The target was the DUF4174 domain-containing protein from Sphingomonas.

Target sequence: MTTLKLLSAMALMLGTTQSIATMQWHKRVVLISASDAEDPMLRKQRDILDHWRQGADERDIAIVEVVGDQVLGASDAAAQLRARYRLQRTGFMVLLIGKDGGVKLRQKKPLSAETLEQVIDAMPMRRAGEG

Starting binder sequence: SEEEERRDLRIIKAALKKAIKLAAKENSGKPLSKDEKREFLENALRVMKAQERRLERIGASSGAERRNLRDVRDARRYIERELRELSQ

Structure prediction before any mutation:
């Protein structure tokens, strides 16, 4: 196996199967919960984050979705995330999880980019220029 | 623990940087010496061992998490074998 092939395999193993726990101290997490992929609030939250991509990238935000029994953006099981973060099985919910692993925001309506900016930019790590 | 996670991430970052540099040399058409190939494999091993520790601390509860841990362990074992063969 060439060095490039091994390096590529290693990069995949580092990047493709992360739990939210392994994101701690690296990433803030916007955790989105919905029961149905067609939920209008889920679509709105996705749209907000897509239009705010640069802002999210600058703030080290990982997007994790729990929709039905599927998890997108993390390796965690849906049931584990629901238990750990007290997500309801029905309805829309979105959380902001800080780099310290603590839940900073929790609400049943989409988080605006402005709210995310205000809350994140007030955090100690962000104010100290650490991301 | 928090300290263990920070240490492992620093190891991954530093070792990966060195491995990338050596892989870039080989990819440019310049063959690696035996010592350089050993250095690449040693740094790759540091990365996989550190990632294995991280995954073990979290616990592998989902199928995807179990597959990831298995793949990381398999890569570690492959690299260890390559290092042994290079020493012969």
């Amino acid at each position: 196996m060439t060095t490039l092939k091994l390096l590529s395999a290693m990069a995949l193993m580092l990047g493709t199967t992360q739990s939210i726990a392994t994101m701690q101290w690296h990433k803030r997490v916007v955790l989105i919960s919905a029961s149905d992929a067609e939920d209008p609030m889920l679509r709105k939250q996705r749209d907000i984050l897509d239009h705010w991509r640069q802002g999210a990238d600058e703030r080290d935000i990982a997007i994790v979705e729990v929709v039905g029994d599927q998890v997108l953006g993390a390796s965690d099981a849906a049931a584990q995330l629901r238990a750990r973060y007290r997500l309801q099985r029905t309805g829309f919910m979105v959380l902001l999880i800080g780099k310290d692993g603590g839940v900073k925001l929790r609400q049943k309506k989409p988080l605006s980019a402005e709210t995310l900016e205000q809350v994140i930019d007030a955090m100690p790590m962000r104010r100290a220029g650490e991301g | 623990s928090e300290e263990e996670e920070r240490r492992d991430l620093r190891i991954i970052k530093a070792a990966l940087k060195k491995a990338i540099k050596l892989a870039a040399k080989e990819n440019s058409g310049k063959p690696l010496s035996k010592d350089e190939k050993r250095e690449f494999l040693e740094n790759a091993l540091r990365v996989m061992k550190a990632q294995e520790r991280r995954l073990e601390r979290i616990g592998a509860s989902s199928g995807a998490e179990r597959r990831n841990l298995r793949d990381v362990r398999d890569a570690r074992r492959y690299i260890e074998r390559e290092l042994r063969e290079l020493s012969q």

All structures and binding outcomes described here were computed, and none was measured.

## Variant 1

The binder mutations Ile58Ala and Glu65Tyr together were predicted to boost binding. Neither original residue had held a steady contact. In a shifted pose, Ala58 in helix 2 lay against target Gln70 and Leu72 and hydrogen-bonded through its backbone to target Arg46, while the loop residue Tyr65 rested on target Glu65 and Leu72. Binder Glu2 also reached target Asp69. The smaller alanine may have allowed a closer approach while the aromatic ring covered exposed leucine. This became the parent sequence.

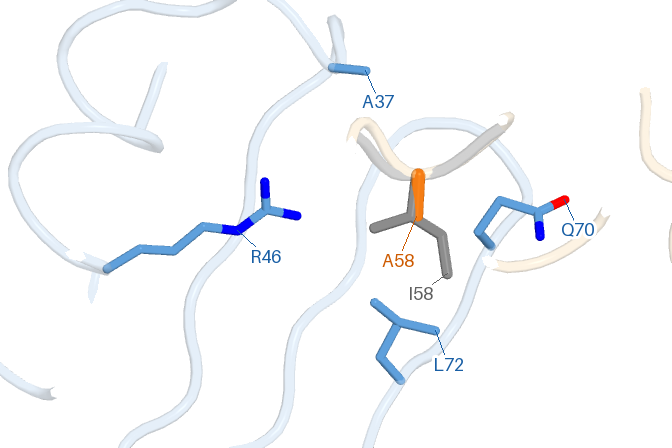
Ile58Ala near target Arg46, Gln70 and Leu72, with the old binder overlaid on the new pose (old side chain gray, new orange, target residues blue). Dashes in these pictures mark polar contacts in a single prediction; some don't hold up in repeat predictions, and the text doesn't count them.

## Variant 2

Glu2Phe with Gln51Asn ranked lower than the parent sequence. In helix 1, Glu2 had made a backbone hydrogen bond to target Asp69 despite their like charges. The pose shifted, and Phe2 settled around target Leu49, Arg53 and Ile63. Asn51 in helix 2 stayed on target Leu14 and bonded to the target's Met13 backbone. Binder Glu5 and Arg57 lost their hydrogen bonds to target Gln70, which may have outweighed the new packing.

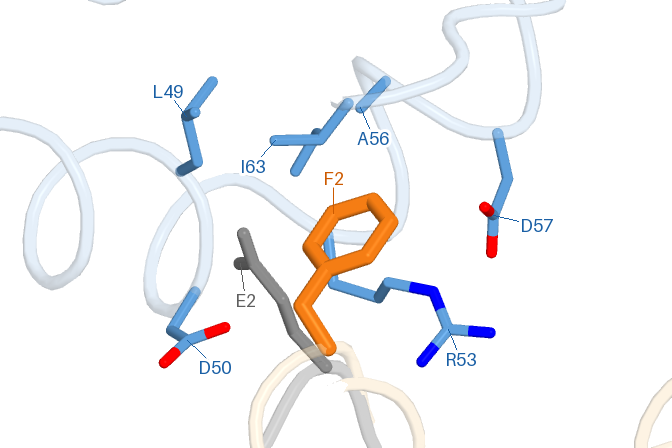
Glu2Phe with target Leu49, Asp50, Arg53 and Ile63, the old binder overlaid on the new pose.

## Variant 3

Predicted binding was reduced by Asn27Asp and Tyr65Glu. Binder position 27 only grazed target Leu4 in either form. Restoring glutamate at 65 removed the packing on target Glu65 and Leu72, and the pose moved, separating binder Glu2 from target Asp69. An acid plausibly suited this partly acidic, partly nonpolar patch less well than a ring.

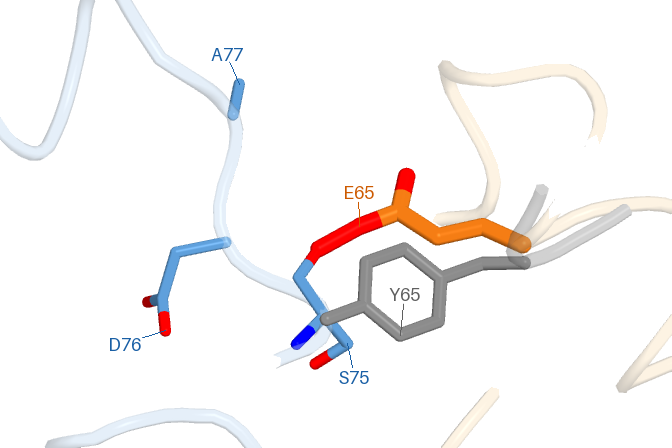
Tyr65Glu with target Ser75, Asp76 and Ala77, the old binder overlaid on the new pose.

## Variant 4

Ile20Met plus Arg67Trp was far inferior by the score, and the complex could not be modelled reliably. Binder Ile20 had packed against target Leu7, and Arg67 in helix 3 had formed a salt bridge with target Asp50. Tryptophan cannot supply that charge, and methionine is more flexible than isoleucine, so either could have contributed.

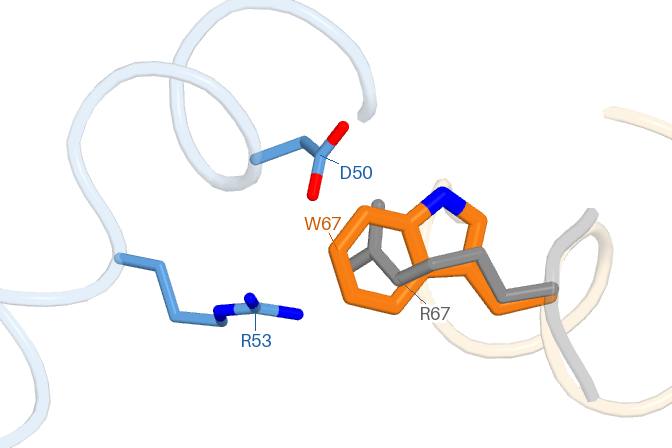
Arg67Trp beside target Asp50 and Arg53, overlaid on the parent's pose.

## Variant 5

Glu5Asp and Ala23Ile, both in helix 1, were computed to be strongly unfavorable. No dependable pose emerged. The shorter aspartate may have fallen short of target Gln70, to which Glu5 had hydrogen-bonded, and isoleucine may have crowded target Thr3, where Ala23 had rested.

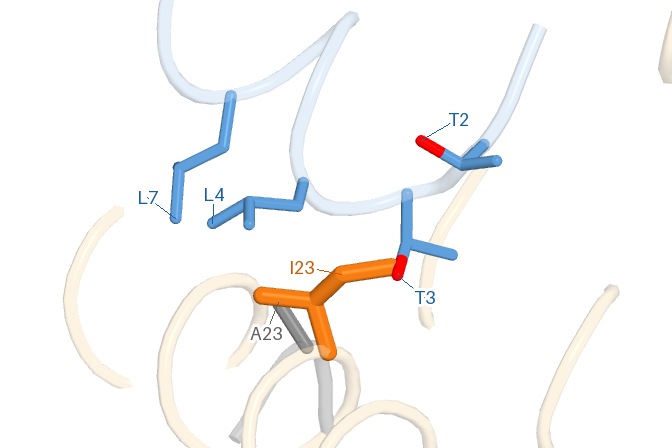
Ala23Ile among target Thr2, Thr3, Leu4 and Leu7, overlaid on the parent's pose.

## Variant 6

The variant carrying Ser1Ala and Ala64Leu ranked lower. Binder residue 1 lost its faint contact with target Asp69 and Gln70. In the loop, Ala64 had only brushed target Asp50, whereas Leu64 packed on target Ile63. However, binder Arg57 left target Gln70 and binder Arg67 lost its salt bridge, so the nonpolar gain apparently came at a polar cost.

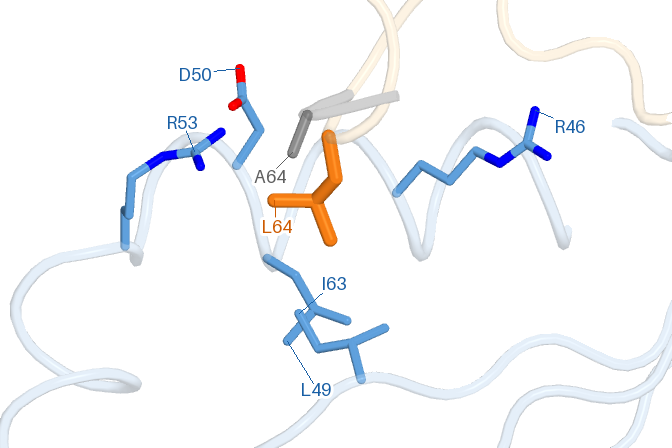
Ala64Leu with target Arg46, Leu49, Asp50, Arg53 and Ile63.

## Variant 7

Ala23Val combined with Phe40Met was predicted to diminish binding sharply, leaving the binder's placement uncertain. Binder Ala23 and Phe40 had both contacted target Thr3, with Phe40 also covering target Leu6. Adding a branched side chain and removing a rigid ring probably spoiled the fit around the target's N-terminal helix.

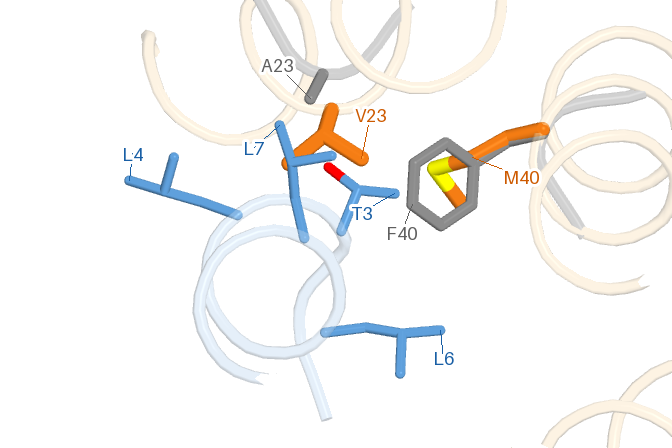
Ala23Val and Phe40Met near target Thr3, Leu4, Leu6 and Leu7, overlaid on the parent's pose.

## Variant 8

With Glu5Gln and Ala58Ser, predicted binding was greatly reduced. Binder Gln5 bonded to the backbone of target Val71 instead of to Gln70. Ser58 lost alanine's backbone bond to target Arg46 and its packing on target Gln70 and Leu72, keeping only glancing contacts. The salt bridge from binder Arg67 also disappeared. A hydroxyl may have been poorly tolerated in this close-fitting spot.

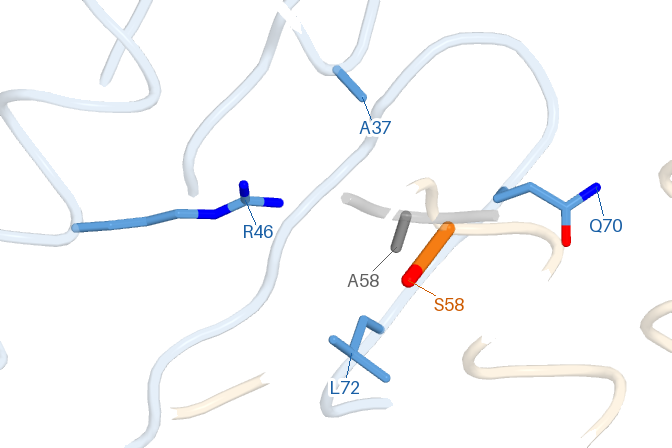
Ala58Ser with target Ala37, Arg46, Gln70 and Leu72.

## Variant 9

Ala23Val and Arg57Tyr ranked far lower and gave no trustworthy pose. Binder Arg57 in helix 2 had packed against and hydrogen-bonded to target Gln70. Every enlargement of binder Ala23 had now accompanied an uncertain complex, suggesting little room beside target Thr3, although none was tested alone.

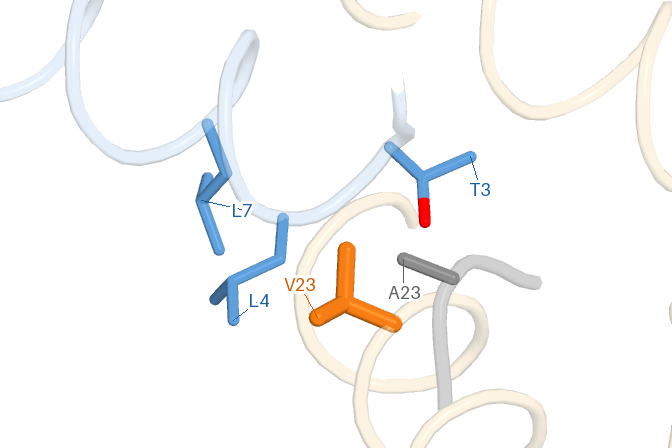
Ala23Val with target Thr3, Leu4 and Leu7.

## Variant 10

The pair Glu5Lys and Arg67Lys was inferior by the score. Binder Lys5 barely reached target Gln70 and lacked glutamate's hydrogen bond. Lys67 kept the positive charge but not the salt bridge to target Asp50, perhaps because lysine is shorter than arginine. Binder Arg57 also lost its bond to target Gln70.

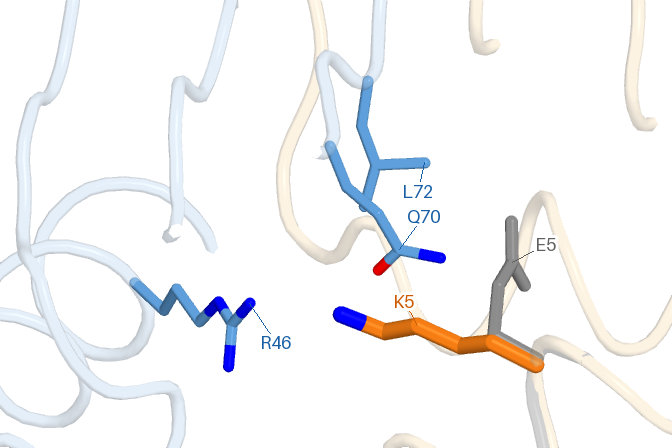
Glu5Lys with target Arg46, Gln70 and Leu72, the old binder overlaid on the new pose.

## Variant 11

Arg57Tyr with Tyr78Phe was computed to be unfavorable. Binder Phe78 in helix 3 packed on target Met1 just as tyrosine had, so that contact did not need the hydroxyl. Tyr57 made no lasting contact, and the binder shifted, gaining target Thr17 but releasing target Asp69. The lost hold on target Gln70 seemed the likelier cause.

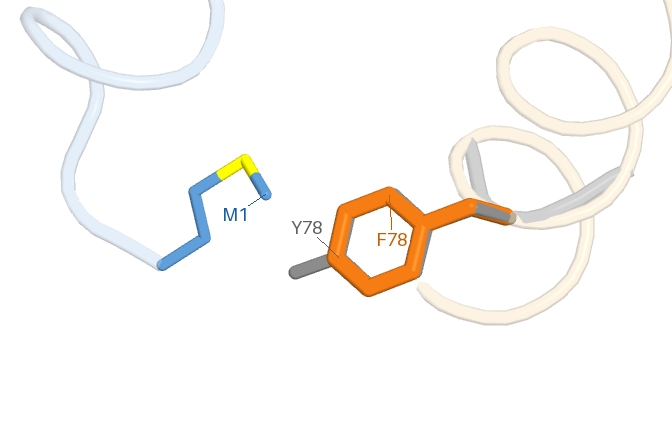
Tyr78Phe beside target Met1, the old binder overlaid on the new pose.

## Variant 12

Glu2Lys and Tyr65Leu were predicted to diminish binding. Binder Lys2 offered an opposite charge to target Asp69 but merely packed there, without the earlier backbone bond. Leu65 kept target Leu72 and traded target Glu65 for Arg46, while binder Arg57 came off target Gln70. Nonpolar character alone may not have been enough to replace the tyrosine.

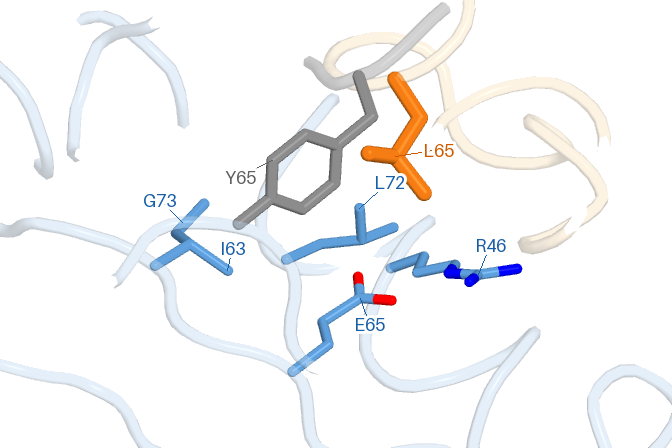
Tyr65Leu with target Arg46, Ile63, Glu65, Leu72 and Gly73.

## Variant 13

Glu26Asn together with Tyr78Phe ranked much lower, with no reliable binding geometry. Binder Glu26 in helix 1 had hydrogen-bonded to both the side chain and backbone of target Thr3. Since Phe78 had kept its contact in variant 11, suspicion fell on the shorter, neutral asparagine, a weaker acceptor for the start of a helix.

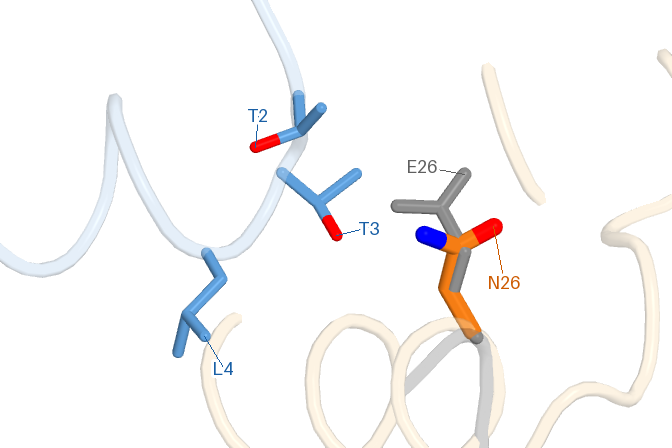
Glu26Asn near target Thr2, Thr3 and Leu4, overlaid on the parent's pose.

## Variant 14

Predicted binding fell steeply with Arg57Trp and Gly59Tyr, and the pose was unresolved. Binder Arg57 had engaged target Gln70, and the backbone of Gly59, just after helix 2, had bonded to target Arg46. Large rings may have obstructed this close approach, or the turn may have needed glycine's flexibility.

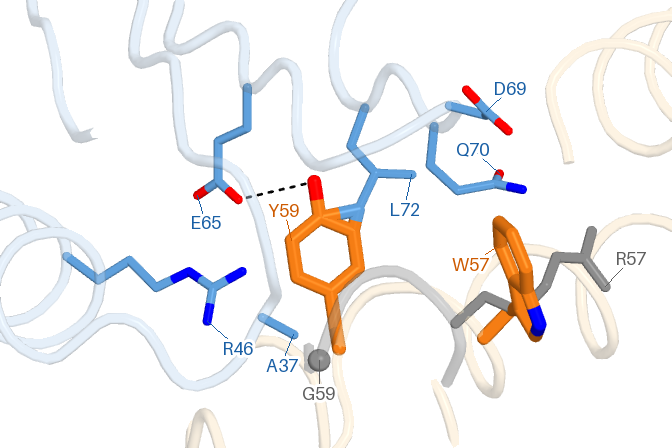
Arg57Trp and Gly59Tyr with target Arg46, Glu65, Asp69, Gln70 and Leu72.

## Variant 15

Arg57Lys with Ala64Gln was superior by the score and became the parent sequence. Binder Lys57 still packed on target Gln70, though without arginine's hydrogen bond. Gln64 lightly touched target Asp50, as alanine had, and also Ile63. These contacts did not explain the gain, but they suggested that the hydrogen bond from position 57 was dispensable.

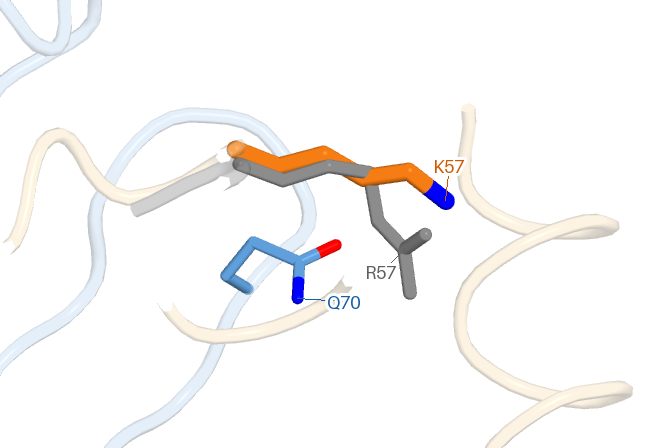
Arg57Lys beside target Gln70.

## Variant 16

Leu32Pro and Lys57Tyr were computed to be highly unfavorable, yielding no credible pose. Binder Leu32 had only skimmed target Thr3, but proline could have distorted its loop. Tyrosine replaced the lysine lying on target Gln70. Every variant with an aromatic residue at 57 ranked lower, consistent with a preference for a flexible, basic side chain.

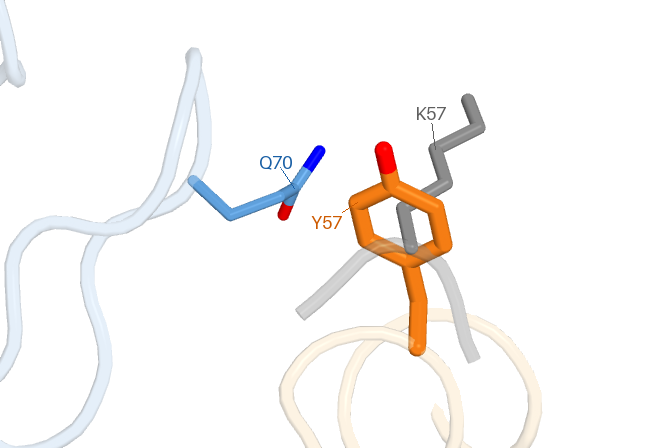
Lys57Tyr beside target Gln70.

## Variant 17

Glu5Tyr plus Ala19Ser ranked below the parent sequence. Binder Tyr5 packed on target Ala77 in place of glutamate's contact with Gln70, while Ser19 remained peripheral, near target Leu7 and Met10. Binder Glu2 and Arg54 lost backbone bonds to target Asp69 and Gln70, respectively. As with the other replacements of Glu5, a disturbed fit around target Gln70 was a possible cause.

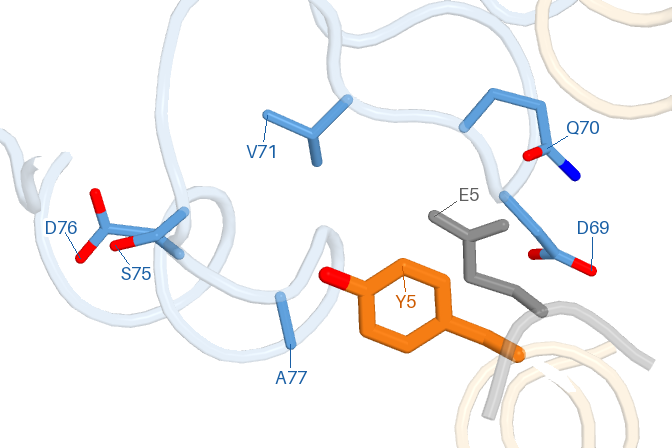
Glu5Tyr with target Asp69, Gln70, Val71 and Ala77.

## Variant 18

Predicted binding was improved by Leu41Met and Ser62Lys, and both were kept. In helix 2, Met41 packed on target Leu6, which leucine had scarcely reached. The loop residue Lys62 gave up serine's hydrogen bond to target Arg46 and sat near the like-charged target Arg43. Binder Gln64 gained a hydrogen bond to target Arg53 and packing on target Ile63, while binder Arg67 lost its salt bridge. The added packing and the Gln64 bond may have outweighed these losses, though neither mutation was isolated.

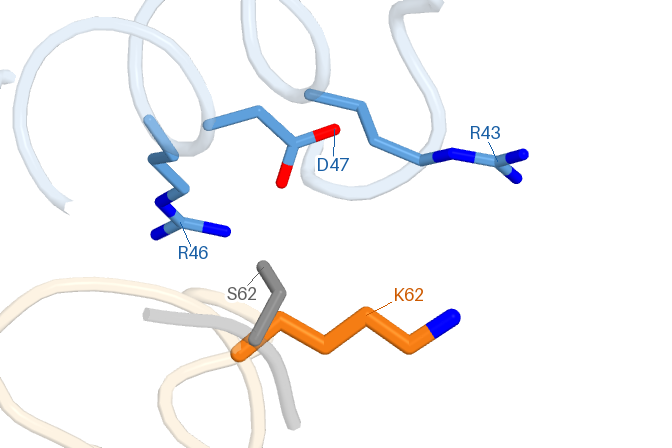
Ser62Lys with target Arg43, Arg46 and Asp47.

## What the predictions favored

Variant 18 was the best design overall, ranking far above the start with a confidently predicted interface. It carried Leu41Met, Arg57Lys, Ile58Ala, Ser62Lys, Ala64Gln and Glu65Tyr.

Final binder sequence: SEEEERRDLRIIKAALKKAIKLAAKENSGKPLSKDEKREFMENALRVMKAQERRLEKAGASKGQYRRNLRDVRDARRYIERELRELSQ

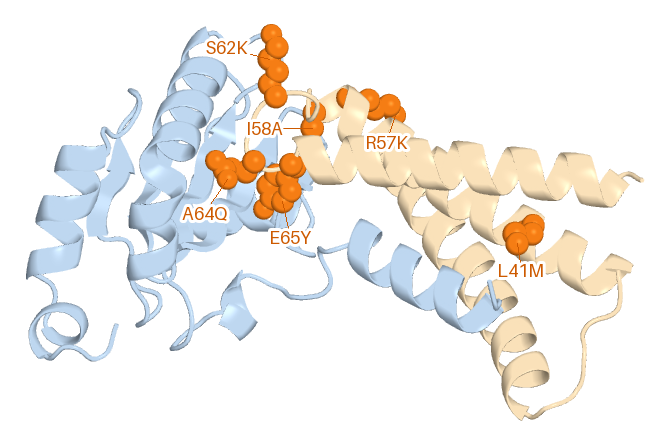
The final complex, with the target pale blue, the binder pale orange and side chains that differ from the start as orange spheres.

The predictions favored nonpolar cover for the target's N-terminal helix. Binder Phe40, Met41 and Ile79 met target Leu6, and binder Ile20 met Leu7. Binder Ala44 and Met48 covered target Met10, Val72 and Ala75 covered Met13, and Ile12 and Val47 covered Leu14, though many of these positions were never varied. At target Thr3, the preference was for a small residue at binder position 23 and glutamate at 26.

Around target Arg46, Gln70 and Leu72, the models favored binder Glu5, a flexible basic residue at 57, compact Ala58 and Gly59 with their backbones bonded to the arginine, and tyrosine at 65. Target Asp50 and Arg53 suited polar partners, with binder Gln64 bonding to both and Arg66 forming the final salt bridge to the aspartate.

The changes to avoid, all inferred from paired mutations, were bulk at binder positions 23 or 59, rings at 57, serine at 58, and replacement of Glu5, Glu26 or Tyr65. New hydrophobic contacts were not favored when existing contacts with target Gln70 were lost along the way.